# A nanobody against an SCP2 domain-containing protein

A methionine on one of the target's helices lies at the heart of this site, touched by all three CDR loops of the starting nanobody. The target is an SCP2 domain-containing protein from Actinomycetota.

Target sequence: MAKYLTQEWLDEVVRLGQSFPERAGTSARMQYRITNMPAGVEDCWFYWVVDNGKLLEAKIGQDPDPDFTMVVSYADNRLVQEGSLDPNAAFMQGKMKVTGSMAKLMALMPLTASPDYKAIQEQIREITEY

Starting nanobody: QVQLVQSGGGLVQAGGSLRLSCAASVRLGPGIYVGWYRQAPGKQRELVADIDYDGDTYYADSGKGRFTISRDNAKNTVYLQMNRLKPEDTAVYYCHALYASGKLTEAWGQGTQVTVSS

Predicted starting complex, target first:
């Protein structure tokens, strides 16, 4: 069990993502900024680095040169994480705001739409503490 | 289905300016991202700039400092102002929308030629 939005939790995400197949061209540096954290805690920043479909690293903090940034509230991202809010619905409602390269966002689609990714999201739910 | 109709473009001397327009068939509300891509002969299509509903912008390095993306909510239109044009800016320019309609979906404008003479 790993606490949500901690380095320990991100380490589990990377470990589970070791099974991803190589996908040429599926590469991006994706920054997250989680707003409206509980108890007045400052925004949580973390980022992922995907290289040809492989999840190379995930870390708390700010990437100095992200391809794009996804901004989402703690409450909304937790609903998505828990499977209670459809990510497409959240995107259409403006709850997941993206700044930066839309081309790089689209480049990740082969991974994020894949069965491998969806299976890992389910496993992450099982090991996550809130 | 989002439809994008482009206007503007043409031939201009180096150092000149052009403004491209992209009118959308639907309201450009939250969750719709509009951008400009270009494709030069023999090259891959590349992102130039994009803008979201809140007016947050992104610029690729090739046009940073010279190009400005903007939107007019009343006209449902996004613009690309291109200043200090160079011959290497010669390309077909495409308006692009990214949005969700059951899945992450793209729409493309018809393209407009920009030619910058030396």
């Amino acid at each position: 069990m790993a606490k949500y939005l901690t380095q320990e939790w991100l380490d589990e995400v990377v470990r589970l993502g070791q099974s991803f197949p190589e996908r040429a061209g599926t590469s991006a540096r994706m920054q997250y900024r989680i707003t409206n954290m509980p108890a007045g805690v400052e925004d949580c920043w973390f980022y992922w680095v995907v290289d040809n479909g492989k999840l190379l690293e995930a870390k708390i903090g700010q990437d100095p040169d992200p391809d794009f940034t996804m901004v989402v509230s703690y409450a909304d991202n937790r609903l998505v994480q828990e499977g209670s809010l459809d990510p497409n619905a959240a995107f259409m409602q403006g709850k997941m705001k993206v700044t930066g390269s839309m081309a790089k966002l689209m480049a990740l689609m082969p991974l994020t739409a894949s069965p491998d990714y969806k299976a890992i999201q389910e496993q992450i739910r099982e090991i996550t503490e809130y | 289905q989002v439809q994008l109709v482009q206007s503007g473009g043409g031939l201009v001397q180096a150092g000149g300016s052009l403004r491209l327009s992209c009118a959308a068939s639907v309201r450009l509300g939250p969750g719709i991202y509009v951008g400009w891509y270009r494709q030069a002969p023999g090259k891959q299509r590349e992102l130039v700039a994009d803008i979201d509903y809140d007016g947050d912008t992104y610029y690729a390095d090739s046009g940073k400092g010279r190009f400005t993306i903007s939107r007019d909510n009343a006209k449902n239109t996004v613009y690309l102002q291109m200043n200090r044009l160079k011959p290497e800016d010669t390309a077909v320019y495409y308006c692009h929308a990214l949005y969700a309609s059951g899945k992450l979906t793209e729409a493309w404008g018809q393209g407009t030629q920009v030619t910058v003479s030396s």

All structures and binding outcomes here are computed, with no experimental backing. Numbering is sequential along each chain and follows no antibody scheme. Each step edits the working design, the best one so far.

That central methionine is target Met102, which forms a hydrophobic patch with Phe91, Met92 and Met106. Beside it, the target offers backbone hydrogen bonds and the positive charge of Lys97.

## The hydrophobic patch

Step 1 makes Tyr58→Asn in CDR2 and Leu104→Ile in CDR3, and the variant is predicted to be a worse binder than the starting design. Binder Tyr58 originally rests on target Gly100 and Ser101, and binder Leu104 on target Phe91, Met106 and Met109. The variant cannot be placed reliably, and either the lost ring or the altered branching could be responsible.

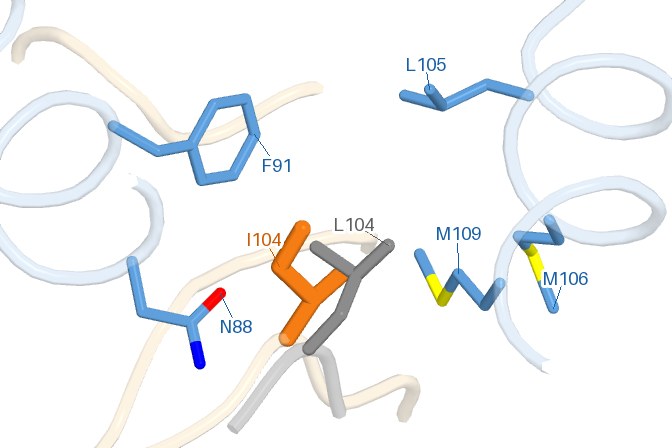
Leu104→Ile near target Phe91, Met106 and Met109, with the old side chain gray, the new one orange and target residues blue. Dashes in these pictures mark polar contacts in a single prediction; the description keeps to bonds found in a majority of the models.

In step 2, the thing to know about Tyr33→Ser in CDR1 is that it weakens the predicted interaction. The tyrosine lies against target Phe91, Val98 and Met102 and hydrogen-bonds to that valine's backbone. Serine yields no dependable pose, perhaps because nothing in this version of the loop compensates for the missing ring.

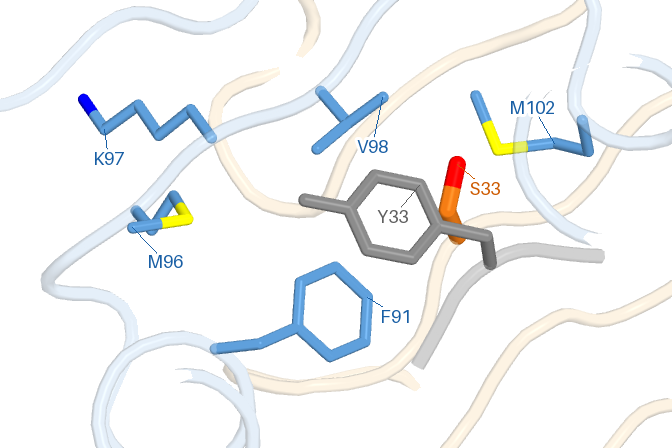
Tyr33→Ser beside target Phe91, Val98 and Met102.

Step 3 puts Leu98→Val in the binder's CDR3: predicted binding is sharply up. Valine keeps leucine's contacts with target Met102 and Met106. Binder Tyr37 gains a hydrogen bond to the target Met102 backbone, binder Leu47 reaches target Gly100, and binder His96 gains packing against Met102 while binder Asp50 loses it. The shorter side chain may let this binder settle more snugly, and the variant becomes the working design.

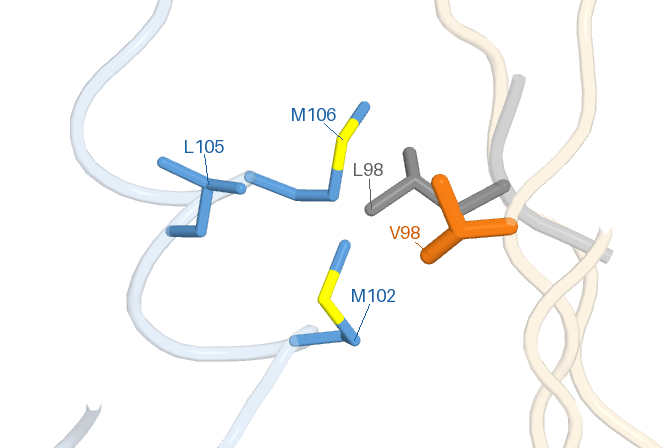
Leu98→Val beside target Met102, Leu105 and Met106.

## CDR2 and the charged rim

Step 4 combines Tyr58→Asp with Glu106→Lys in CDR3, and is expected to make the binder far inferior to the working design. Beforehand, binder Tyr58 covers target Gly100 and binder Glu106 leans on target Met106. Afterwards no clear binding mode emerges, and the effects of the two charge changes cannot be separated.

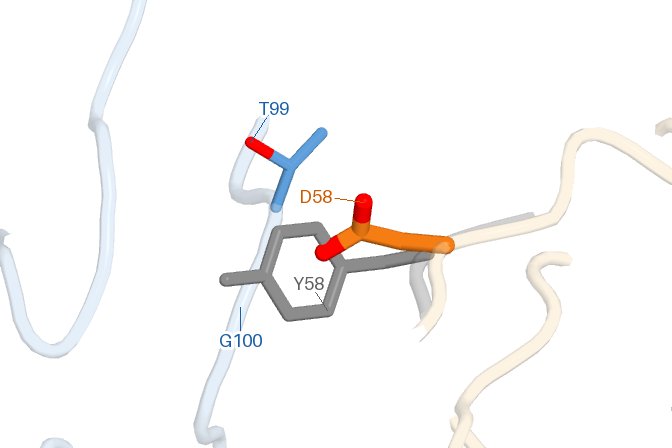
Tyr58→Asp, overlaid on the earlier pose, near target Thr99 and Gly100.

The Asp56→Lys variant of step 5 is modelled as a worse binder than the working design. This CDR2 aspartate forms a salt bridge with target Lys97, whereas lysine, probably repelled by the like charge, lies against target Gly100. The pose shifts, and although binder Leu47 and Asp50 gain contacts, binder Tyr37 loses its hydrogen bonds to the backbone of target Met102 and Ala103.

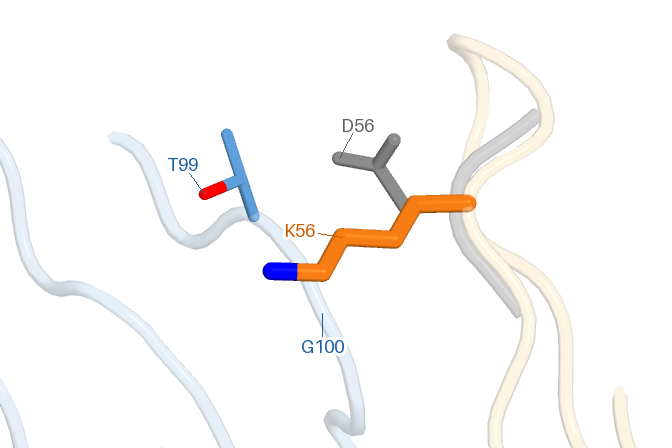
Asp56→Lys near target Thr99 and Gly100, with the old binder overlaid on the new pose.

Step 6, Tyr33→Lys with Asp56→Ser, greatly weakens the predicted interaction. The edits remove both the ring against target Phe91 and Met102 and the acid paired with target Lys97, leaving no convincing pose. Placing a charge beside the hydrophobic patch may add to the cost.

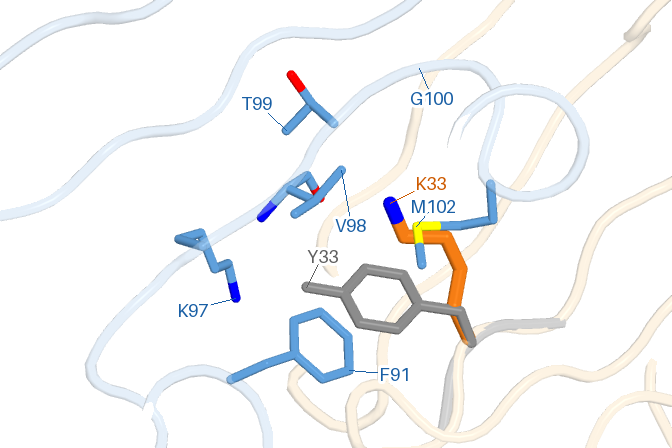
Tyr33→Lys, overlaid on the earlier pose, near target Phe91, Lys97, Val98 and Met102.

## CDR3 and the target methionines

Step 7 puts Thr105→Lys on the binder: predicted binding is about flat. Both side chains only graze target Met106, which may explain the tolerance. The working design keeps threonine.

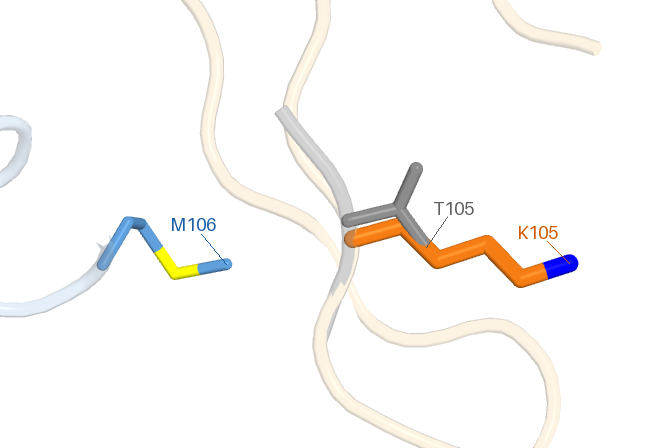
Thr105→Lys beside target Met106.

In step 8, Val98→Ile with Thr105→His is predicted to make the binder far inferior. Isoleucine meets target Met102 and Met106 as valine does, and histidine, like threonine, only brushes Met106. The contacts do not explain the drop.

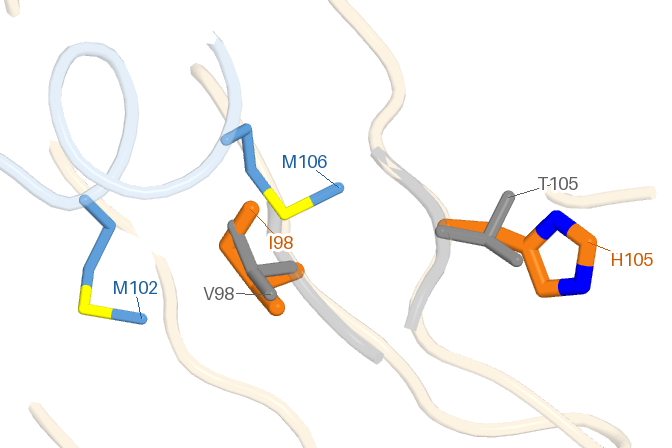
Val98→Ile and Thr105→His beside target Met102 and Met106.

Step 9 pairs Val98→Ala with Leu104→Pro, giving a much worse predicted binder. Together the original side chains cover target Phe91, Met102 and Met106, while the variant has no settled placement. Alanine offers less hydrophobic surface, and proline may distort CDR3.

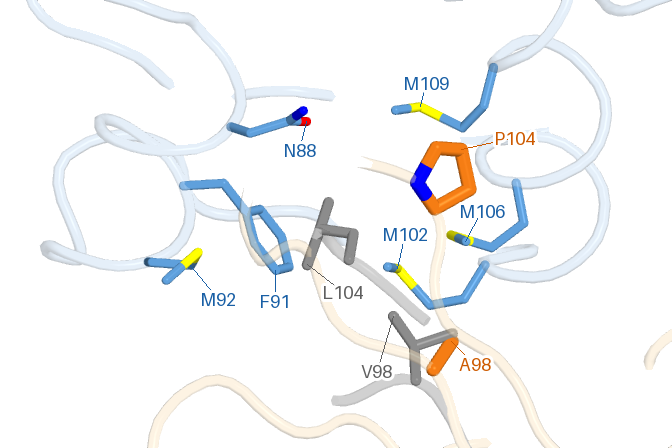
Val98→Ala and Leu104→Pro, overlaid on the earlier pose, near target Phe91, Met102 and Met106.

Val98→Phe with Leu104→Glu, in step 10, greatly weakens the modelled interaction. The same hydrophobic contacts give way to an uncertain pose. Phenylalanine may crowd the target methionines, and glutamate would bring a charge to where leucine meets target Phe91.

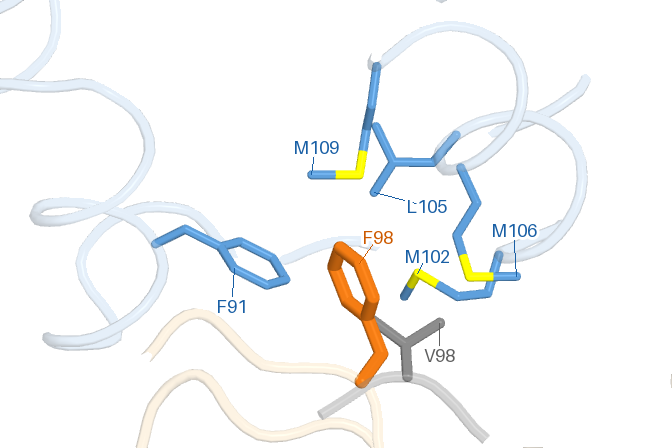
Val98→Phe among target Phe91, Met102 and Met106.

## The base of CDR2

Step 11 puts Asp50→Ser on the binder: predicted binding is sharply down. The aspartate only skims target Gly100 and Met102, yet the serine variant cannot be positioned with confidence. Such light contacts do not account for the loss, so the aspartate may have an indirect structural role.

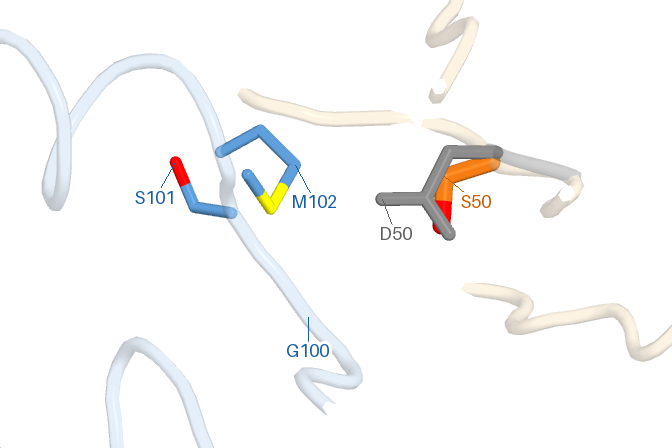
Asp50→Ser, overlaid on the earlier pose, near target Gly100, Ser101 and Met102.

In step 12, Asp50→Thr with Val98→Trp is expected to leave the binder far inferior, and no reliable pose results. Tryptophan may be too bulky for valine's place against target Met102 and Met106, although step 11 suggests that losing the aspartate could be enough.

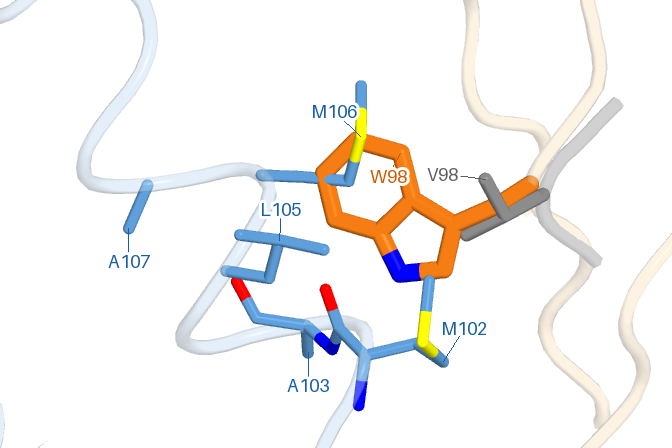
Val98→Trp, overlaid on the earlier pose, near target Met102, Ala103 and Met106.

## CDR1 and CDR3 around the patch

Step 13 makes Ile32→Tyr and Tyr33→Ser, and the variant is predicted to be a better binder than the working design. Binder position 32 has no steady target contact before or after, and Ser33 trades tyrosine's packing and hydrogen bond for a glancing touch on target Met102. These contacts leave the gain unexplained. Serine alone scores worse in step 2, so its effect seems to depend on binder Tyr32, binder Val98 or both. Both edits are carried forward.

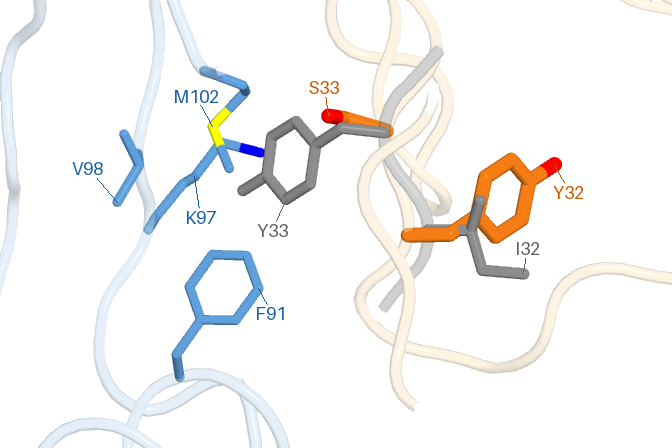
Ile32→Tyr and Tyr33→Ser with target Phe91, Val98 and Met102.

Step 14, Val98→Pro with Leu104→Val, greatly weakens the computed interaction. The old side chains sit against target Phe91, Met102 and Met106, and the new ones give no trustworthy placement. Proline may disturb the backbone, while valine may lack leucine's reach.

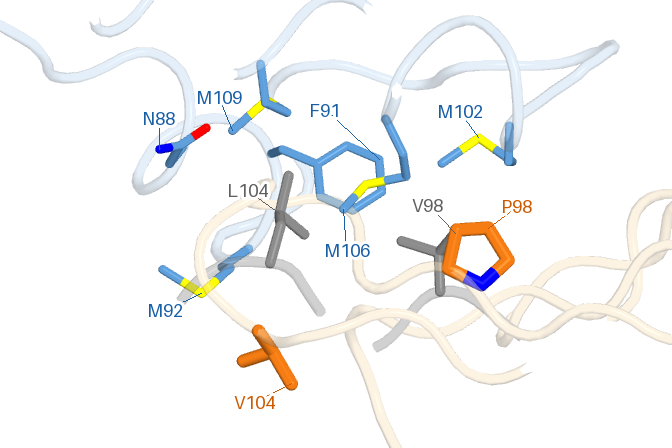
Val98→Pro and Leu104→Val, overlaid on the earlier pose, near target Phe91, Met102 and Met106.

Step 15 puts Gly31→Phe and Val98→Leu on the binder: predicted binding is up. Leucine reaches target Phe91 as well as Met102 and Met106. Binder Phe31 makes no lasting target contact, where glycine grazes Phe91, but binder Tyr32 now rests on target Phe91 and Met92. Binder Tyr37 adds a hydrogen bond to target Ser101, and binder Ala100 lets go of Met92. This reverses step 3, so the altered CDR1 may suit leucine, though neither edit is tested alone here. Both enter the working design.

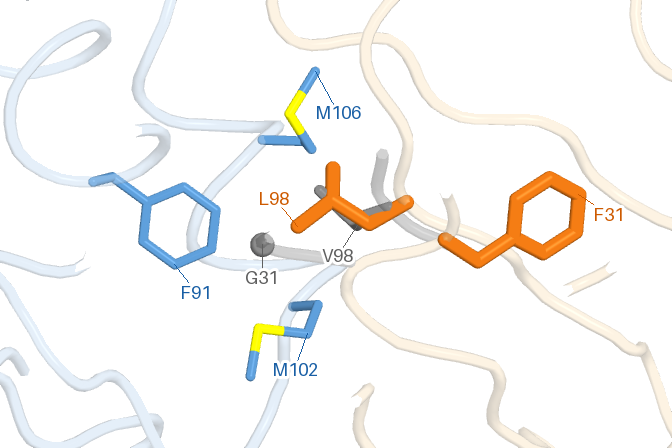
Gly31→Phe and Val98→Leu with target Phe91, Met102 and Met106.

In step 16, His96→Met with Glu106→Tyr in CDR3 is predicted to make the binder far inferior. Binder His96 lies against target Met102 and Ala103, and binder Glu106 against target Met106, but the variant's pose is unresolved. Greater hydrophobicity alone is apparently no substitute for the fit of these polar side chains.

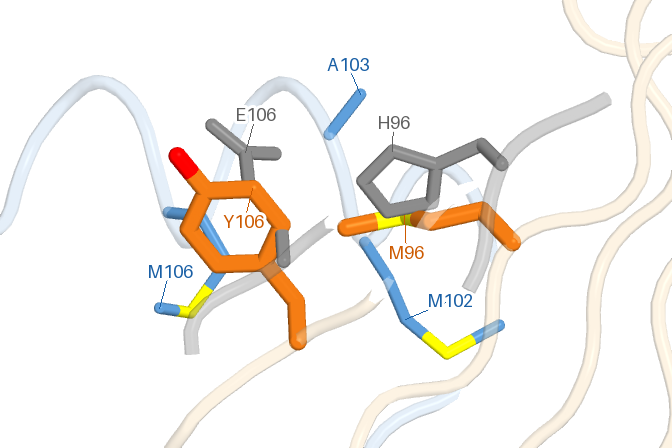
His96→Met and Glu106→Tyr near target Met102, Ala103 and Met106.

## The whole interface

The best design comes from step 15. It has a confidently modelled interface and is predicted to bind far better than the start. With binder Leu98 restored, it differs only by Gly31→Phe, Ile32→Tyr and Tyr33→Ser.

Final nanobody: QVQLVQSGGGLVQAGGSLRLSCAASVRLGPFYSVGWYRQAPGKQRELVADIDYDGDTYYADSGKGRFTISRDNAKNTVYLQMNRLKPEDTAVYYCHALYASGKLTEAWGQGTQVTVSS

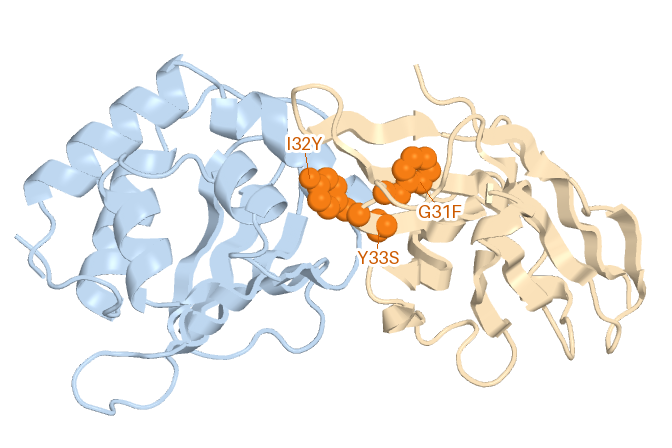
The final complex, with the target pale blue, the binder pale orange and side chains that differ from the start as orange spheres.

The predictions favor covering target Phe91, Met92, Met102 and Met106 with medium-sized aliphatic side chains in CDR3 and an aromatic ring in CDR1. On the binder, that means Leu104, with valine at position 98 alongside the original CDR1, or leucine alongside Phe31, Tyr32 and Ser33. Around this core, the favored design has binder Tyr37 hydrogen-bonding to target Ser101 and the backbone of Met102 and Ala103, and binder Asp52 and Asp56 pairing with target Lys97.

They also favor keeping binder Asp50 and, on evidence from paired edits only, Tyr58, His96 and Glu106. Binder position 105 tolerates lysine, whereas position 56 does not. Aromatic residues at 98, a charge at 104 and proline at either appear only in paired edits with much weaker predicted binding, and are best avoided.